# Shaping a nanobody against a Shewanella acyl-CoA thioesterase

A phenylalanine on a beta strand of this Shewanella acyl-CoA thioesterase offers a binder an aromatic ring to wrap around, with valines, a proline and charged side chains nearby.

The target: MMLVKKSIWHAQVRDYELDSQGIVNNANYLHYFEHARHQALAQDLGITFIHYQQQGIDFVMSEVNIKYAASLYSEDNFRLETIFTVQGRLRIIAEQQIFIDEKLIASAKTTVVCFDRKKGKPVMPKEVLNAIIGLQLAS

The starting nanobody: QVQLQESGGGLVQAGGSLRLSCAASGNPSIINEIGWYRQAPGKEREFVAAILGRGGTVYADSVKGRFTISRDNAKNTVYLQMNSLKPEDTAVYYCASLFEDYWGQGTQVTVSS

That ring is the target's Phe115. The starting nanobody surrounds it with Phe47 from its framework, Ala50 and Val58 from its CDR2 loop, and Leu98 from CDR3. Numbering is sequential along each chain, not by an antibody scheme.

All structures and binding effects here are computed, and none is measured. Each candidate is made from the running best, initially the starting nanobody.

## L98M/F99L

Given L98M/F99L, the model expects greatly diminished binding. In the binder's CDR3, Leu98 rests on target Phe115 and Pro122, while Phe99 sits against target Leu90, Arg91, Val113 and Pro122. The mutant cannot be placed reliably. A flexible methionine and a smaller leucine may fill this patch poorly, though their effects cannot be separated.

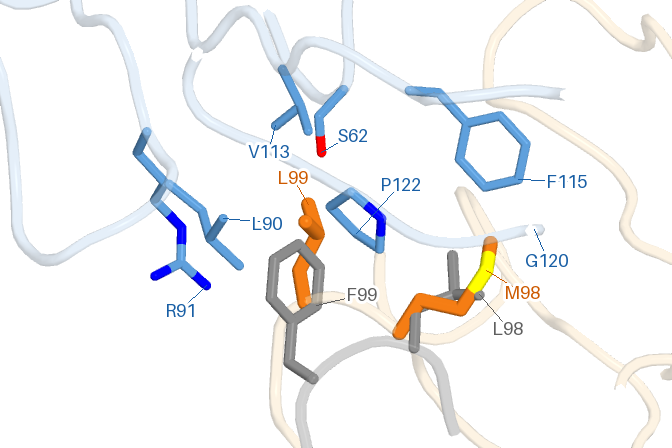
Binder mutations L98M/F99L, with old side chains in gray, new ones in orange, and target residues including Arg91, Phe115 and Pro122 in blue. These views use one predicted model apiece and draw its polar contacts as dashes; the text follows the consensus of the predictions, so the two can differ.

## G56N

With G56N in place, the target is predicted to be engaged less well than by the running best. CDR2's Gly56 only grazes target Val60 and Met61, whereas asparagine hydrogen-bonds to the Met61 backbone. Binder Arg54 gains contacts too, but Phe47 and Leu52 lose their packing against target Arg117 and Val113, respectively. Accommodating the side chain may cost more than the new bonds repay.

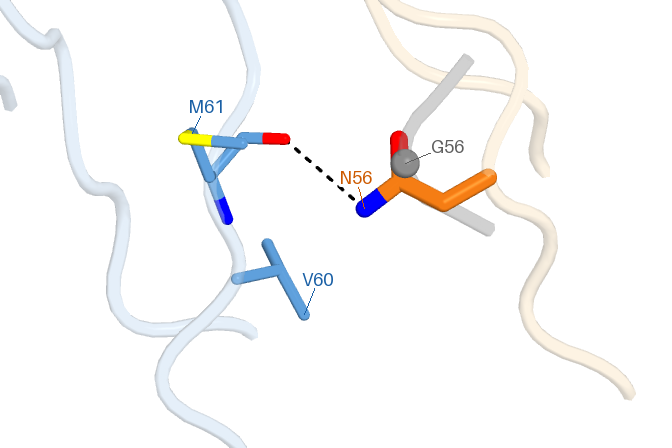
G56N beside target Val60 and Met61.

## G53A

G53A appears to impair binding in the model. CDR2's Gly53 brushes target Ser62, and alanine adds only a faint touch on Glu63. Binder Arg54 settles against Ser62, while Leu52 leaves target Val113. The loop may prefer glycine's backbone freedom.

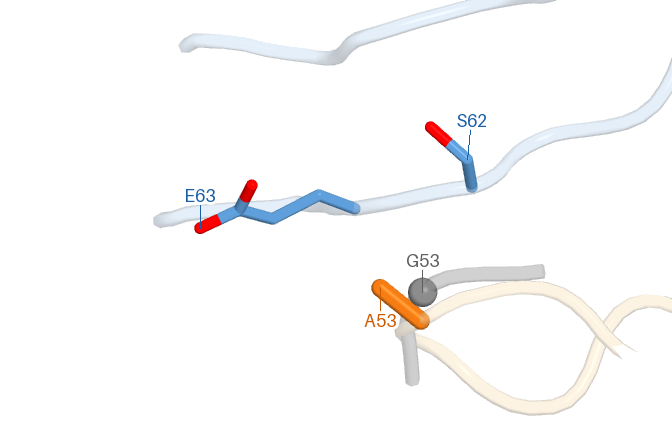
G53A beside target Ser62 and Glu63.

## L52R/G53T/Y59F/L98M

When L52R/G53T/Y59F/L98M is modeled, the complex is strongly destabilized. Binder Leu52 had covered target Val60 and Val113, and Leu98 had covered Phe115 and Pro122, while CDR2's Gly53 and Tyr59 hardly reached the target. No dependable arrangement emerges afterward. A charged arginine facing valines is one plausible culprit.

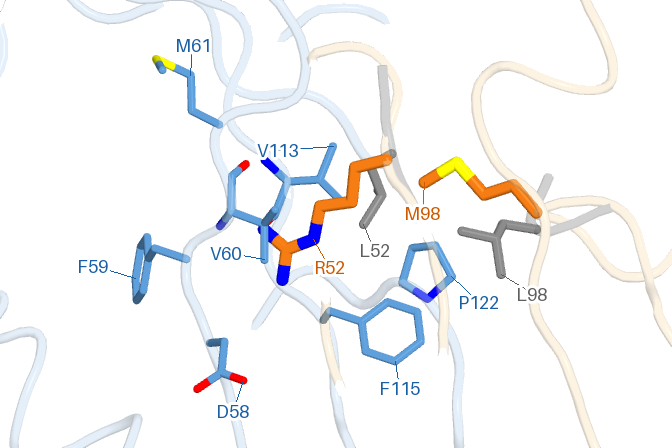
L52R/L98M laid onto the earlier design's pose, near target Val60, Val113, Phe115 and Pro122.

## F99W

The F99W variant is predicted to bind less strongly than the running best. Tryptophan keeps this CDR3 position's contacts with target Leu90, Arg91 and Pro122 but misses Val113. The larger ring probably fits this surface less snugly.

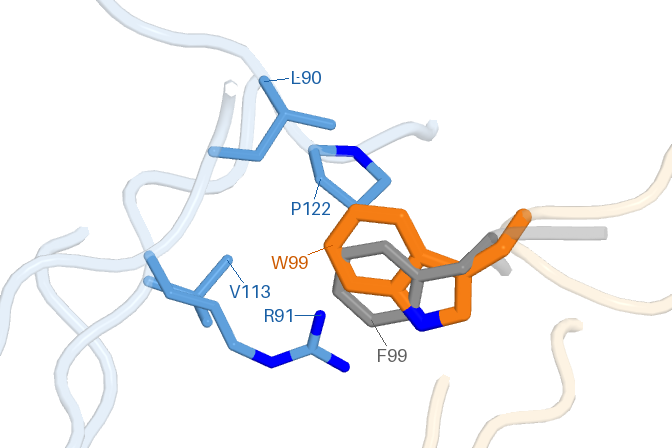
F99W among target Leu90, Arg91, Val113 and Pro122.

## G55Q

Given G55Q, the model expects improved binding. CDR2's Gly55 has no lasting contact with the target. Glutamine pairs its backbone with that of target Ser62 and also hydrogen-bonds to the Val64 backbone, while binder Leu52 picks up target Phe115. The gain plausibly comes from fastening the loop to the strand's free backbone groups. This candidate becomes the running best.

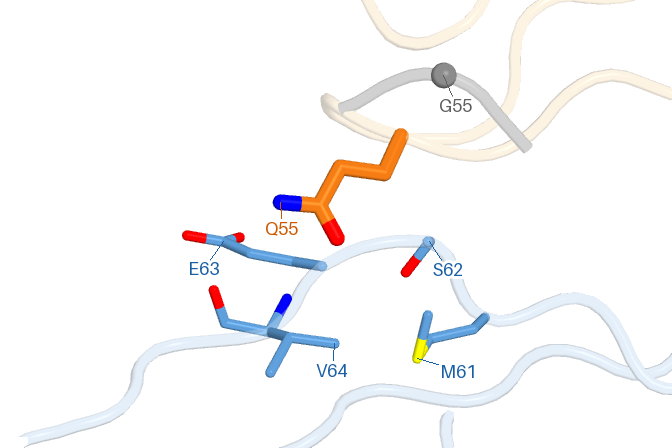
G55Q alongside target Met61, Ser62, Glu63 and Val64.

## E33Q/G56L

With E33Q/G56L in place, predicted engagement falls far below that of the running best. CDR1's Glu33 had formed a salt bridge with target Arg91, and binder Gly56 had skimmed the target's Val60 to Ser62 stretch. The mutant's placement is uncertain. Lost charge, crowding by leucine or both could be responsible.

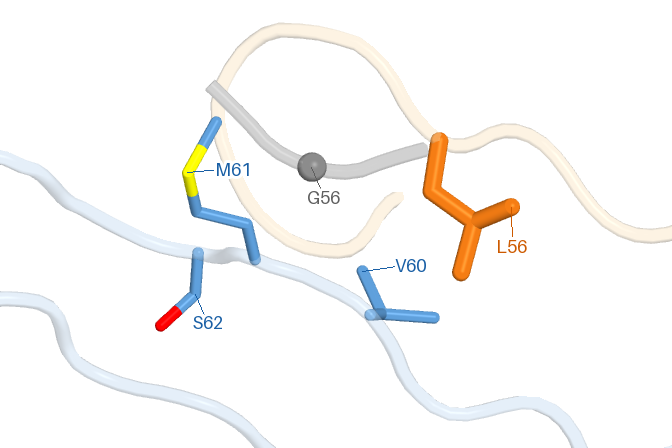
G56L near target Val60, Met61 and Ser62.

## L52P/Q55N

L52P/Q55N appears to impair modeled binding severely. Binder Asn55 keeps the backbone pairing with target Ser62 and trades the Val64 hydrogen bond for one to Met61. Binder Pro52 reaches only target Val60, where leucine also reached Val113 and Phe115. Lost packing and proline's rigid backbone are reasonable suspects, though neither mutation is tested alone.

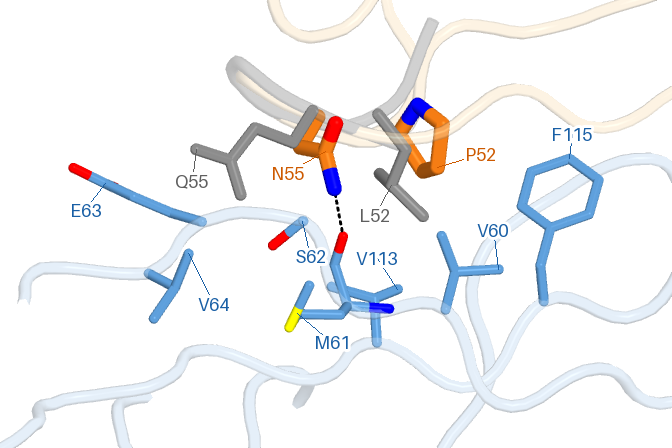
L52P/Q55N with target Val60 through Val64, Val113 and Phe115.

## L52M/G53F/R54K/F99L

Modeling L52M/G53F/R54K/F99L gives a much less stable complex. The nanobody shifts: its Met52 retains only target Phe115, and its Lys54 lacks arginine's backbone bond to Ser62 and salt bridge to Glu63. Binder Leu99 reaches target Val113 but loses Leu90. Binder Phe53 finds new packing on target Val60 and Ser62, and Glu100 pairs with target Arg91, yet framework contacts loosen. The gains apparently cannot offset the disturbed fit.

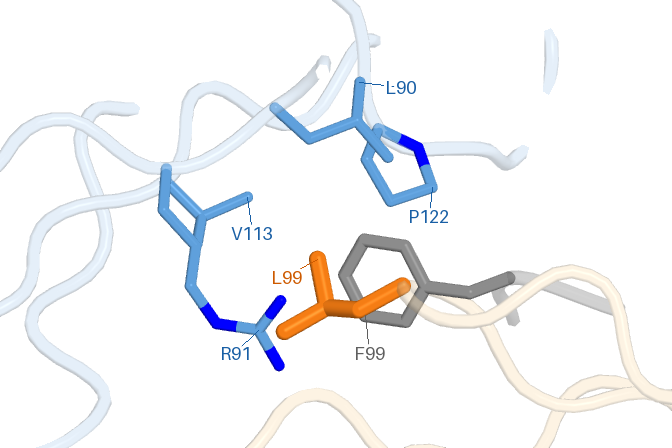
F99L among target Leu90, Arg91, Val113 and Pro122.

## G56D/T57L/Y59T/F99W

The G56D/T57L/Y59T/F99W variant is expected to bind far less strongly than the running best. The original CDR2 residues touched the target lightly, while binder Phe99 lay against target Leu90, Arg91 and Pro122. There is no trustworthy structure to explain the drop, although F99W was already unfavorable alone.

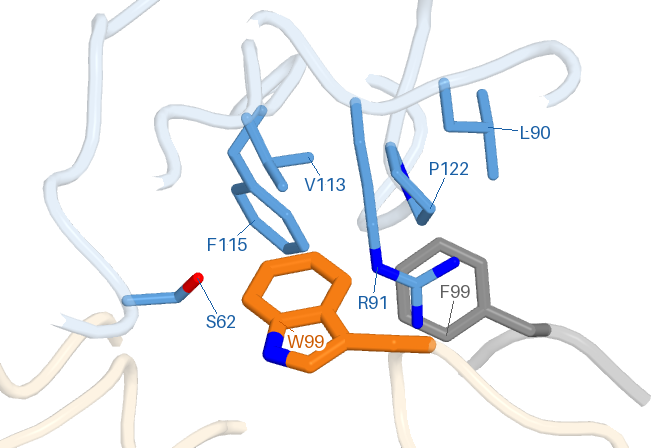
F99W with target residues including Leu90, Arg91, Val113 and Pro122.

## E33D/L98V

Given E33D/L98V, the model expects stronger binding. Binder Asp33 preserves the salt bridge to target Arg91 with a shorter side chain. Binder Val98 keeps target Pro122 but gives up Phe115, and Gln55 loses its bond to target Val64. These contacts do not explain the gain. Both mutations join G55Q in the running best.

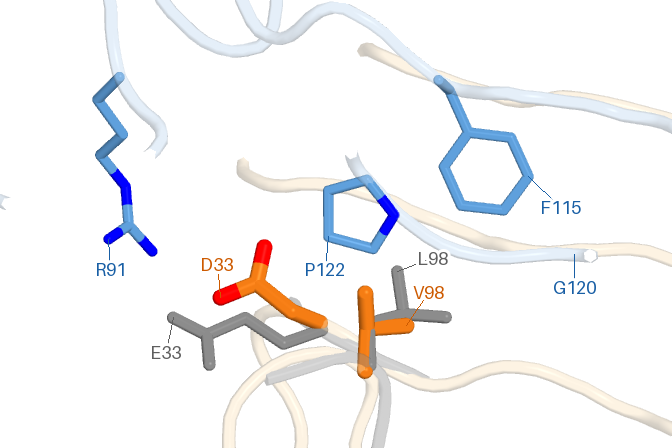
E33D/L98V with target Arg91, Phe115, Gly120 and Pro122.

## L52T

With L52T in place, the nanobody is predicted to hold the target less well than the running best does. Binder Leu52 spans target Val60, Val113 and Phe115, whereas threonine merely brushes Val60 and Ser62. It is probably too short and polar for this hydrophobic patch.

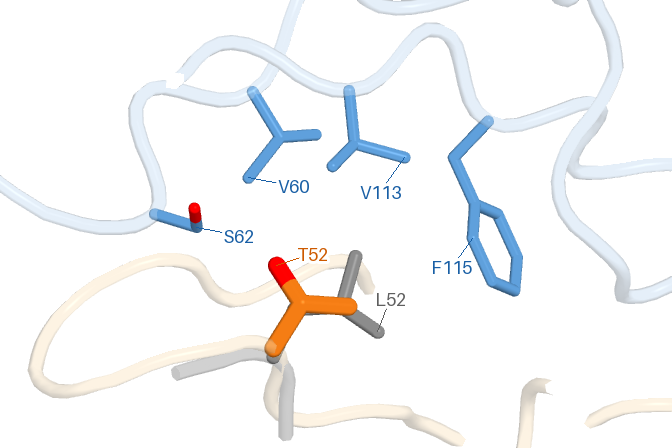
L52T near target Val60, Ser62, Val113 and Phe115.

## R54E/Q55I/T57I/V98L

R54E/Q55I/T57I/V98L appears to improve binding in the model. Binder Ile55 lies along target Met61, Ser62 and Glu63, where glutamine packed only against Met61. Binder Glu54 drops arginine's contact with Glu63, but positions 54 and 55 both keep their backbone bonds to Ser62. Binder Ile57 stays peripheral, the restored Leu98 regains target Phe115, and Leu52 loses target Val113.

Broader packing over intact backbone pairing may explain the result, but no single mutation can claim the credit. All four are carried forward.

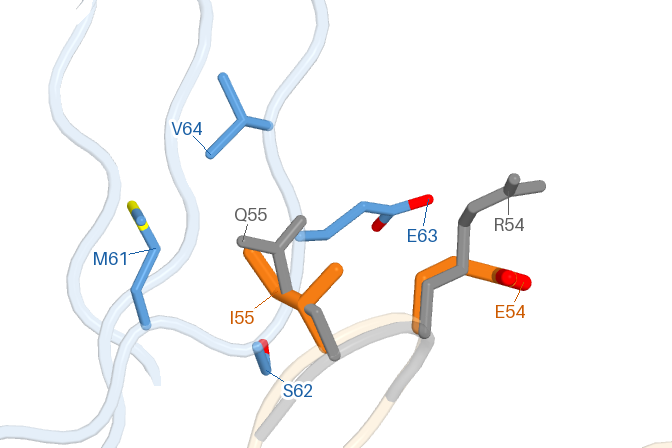
R54E/Q55I alongside target Met61, Ser62, Glu63 and Val64.

## L52Q/G56F/Y59F/F99W

When L52Q/G56F/Y59F/F99W is modeled, the complex is greatly destabilized. In the running best, binder Leu52 and Phe99 supply hydrophobic packing, Gly56 pairs with the backbone of target Met61, and Tyr59 grazes target Arg117. The mutant finds no convincing position. Polarity at 52 and bulk at 56 and 99 could all contribute.

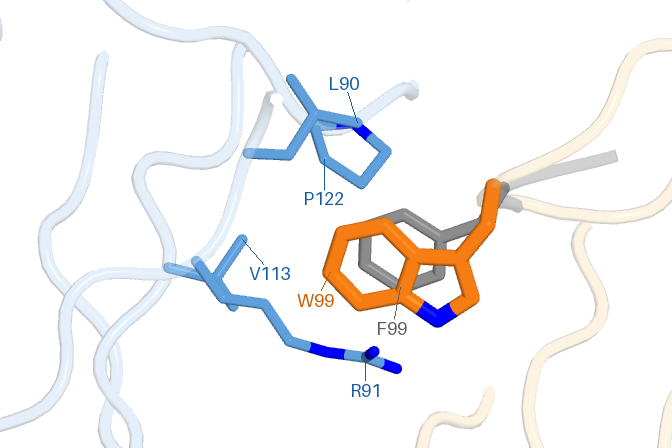
F99W beside target Leu90, Arg91, Val113 and Pro122.

## L52N

The L52N variant is predicted to bind far more weakly than the running best. Binder Leu52 had rested on target Val60 and Phe115, and with asparagine no reliable complex emerges. The two side chains are broadly similar in shape, which suggests that this patch needs leucine's nonpolar character.

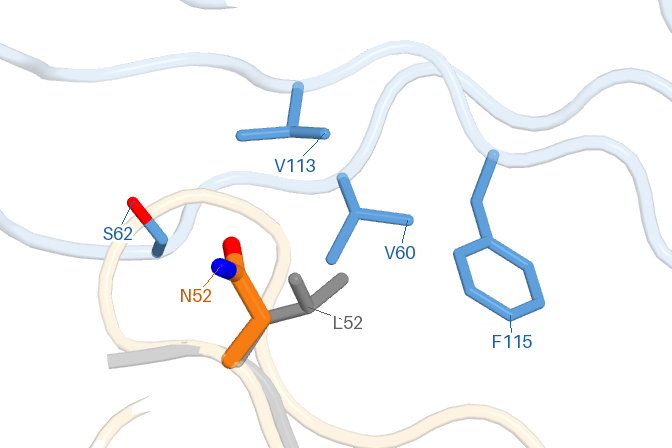
L52N laid onto the earlier design's pose, near target Val60, Ser62, Val113 and Phe115.

## What this target wants

The overall best is the R54E/Q55I/T57I/V98L candidate, which differs from the start by E33D/R54E/G55I/T57I. It is predicted to bind far better than the starting nanobody, and its interface is modeled with confidence.

Its sequence: QVQLQESGGGLVQAGGSLRLSCAASGNPSIINDIGWYRQAPGKEREFVAAILGEIGIVYADSVKGRFTISRDNAKNTVYLQMNSLKPEDTAVYYCASLFEDYWGQGTQVTVSS

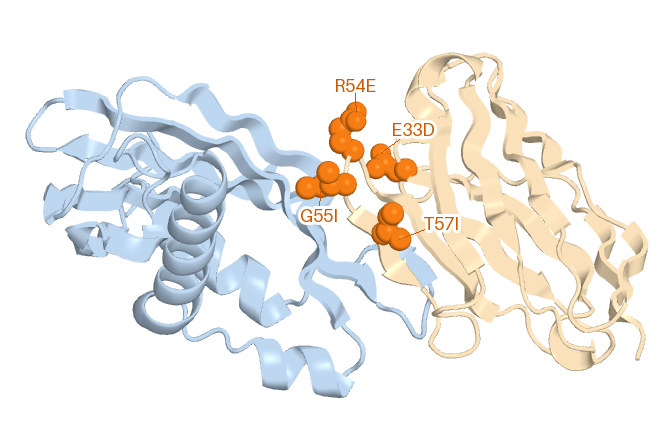
The whole final complex, with the target in pale blue, the binder in pale orange and the side chains that differ from the start as orange spheres.

The predictions favor a hydrophobic center: binder Leu52 against target Val60 and Phe115, Phe99 against target Leu90, Arg91, Val113 and Pro122, and leucine or valine at 98 over Pro122. Binder Phe47, Ala50 and Val58 complete the enclosure of Phe115, while Tyr37 bonds to the backbone of target Gly120 and Asp61 pairs with target Arg117. Those five are never varied, so their alternatives remain open.

Beside that center, the models favor binder residues 54 to 56 pairing with the backbone of target Met61 and Ser62. Position 55 does well with glutamine or, in the best combination, isoleucine, and an acidic residue at 33 maintains the salt bridge to target Arg91.

The predictions argue against polar residues at binder position 52, tryptophan at 99, and replacing the glycines at 53 and 56, even when a replacement adds a contact.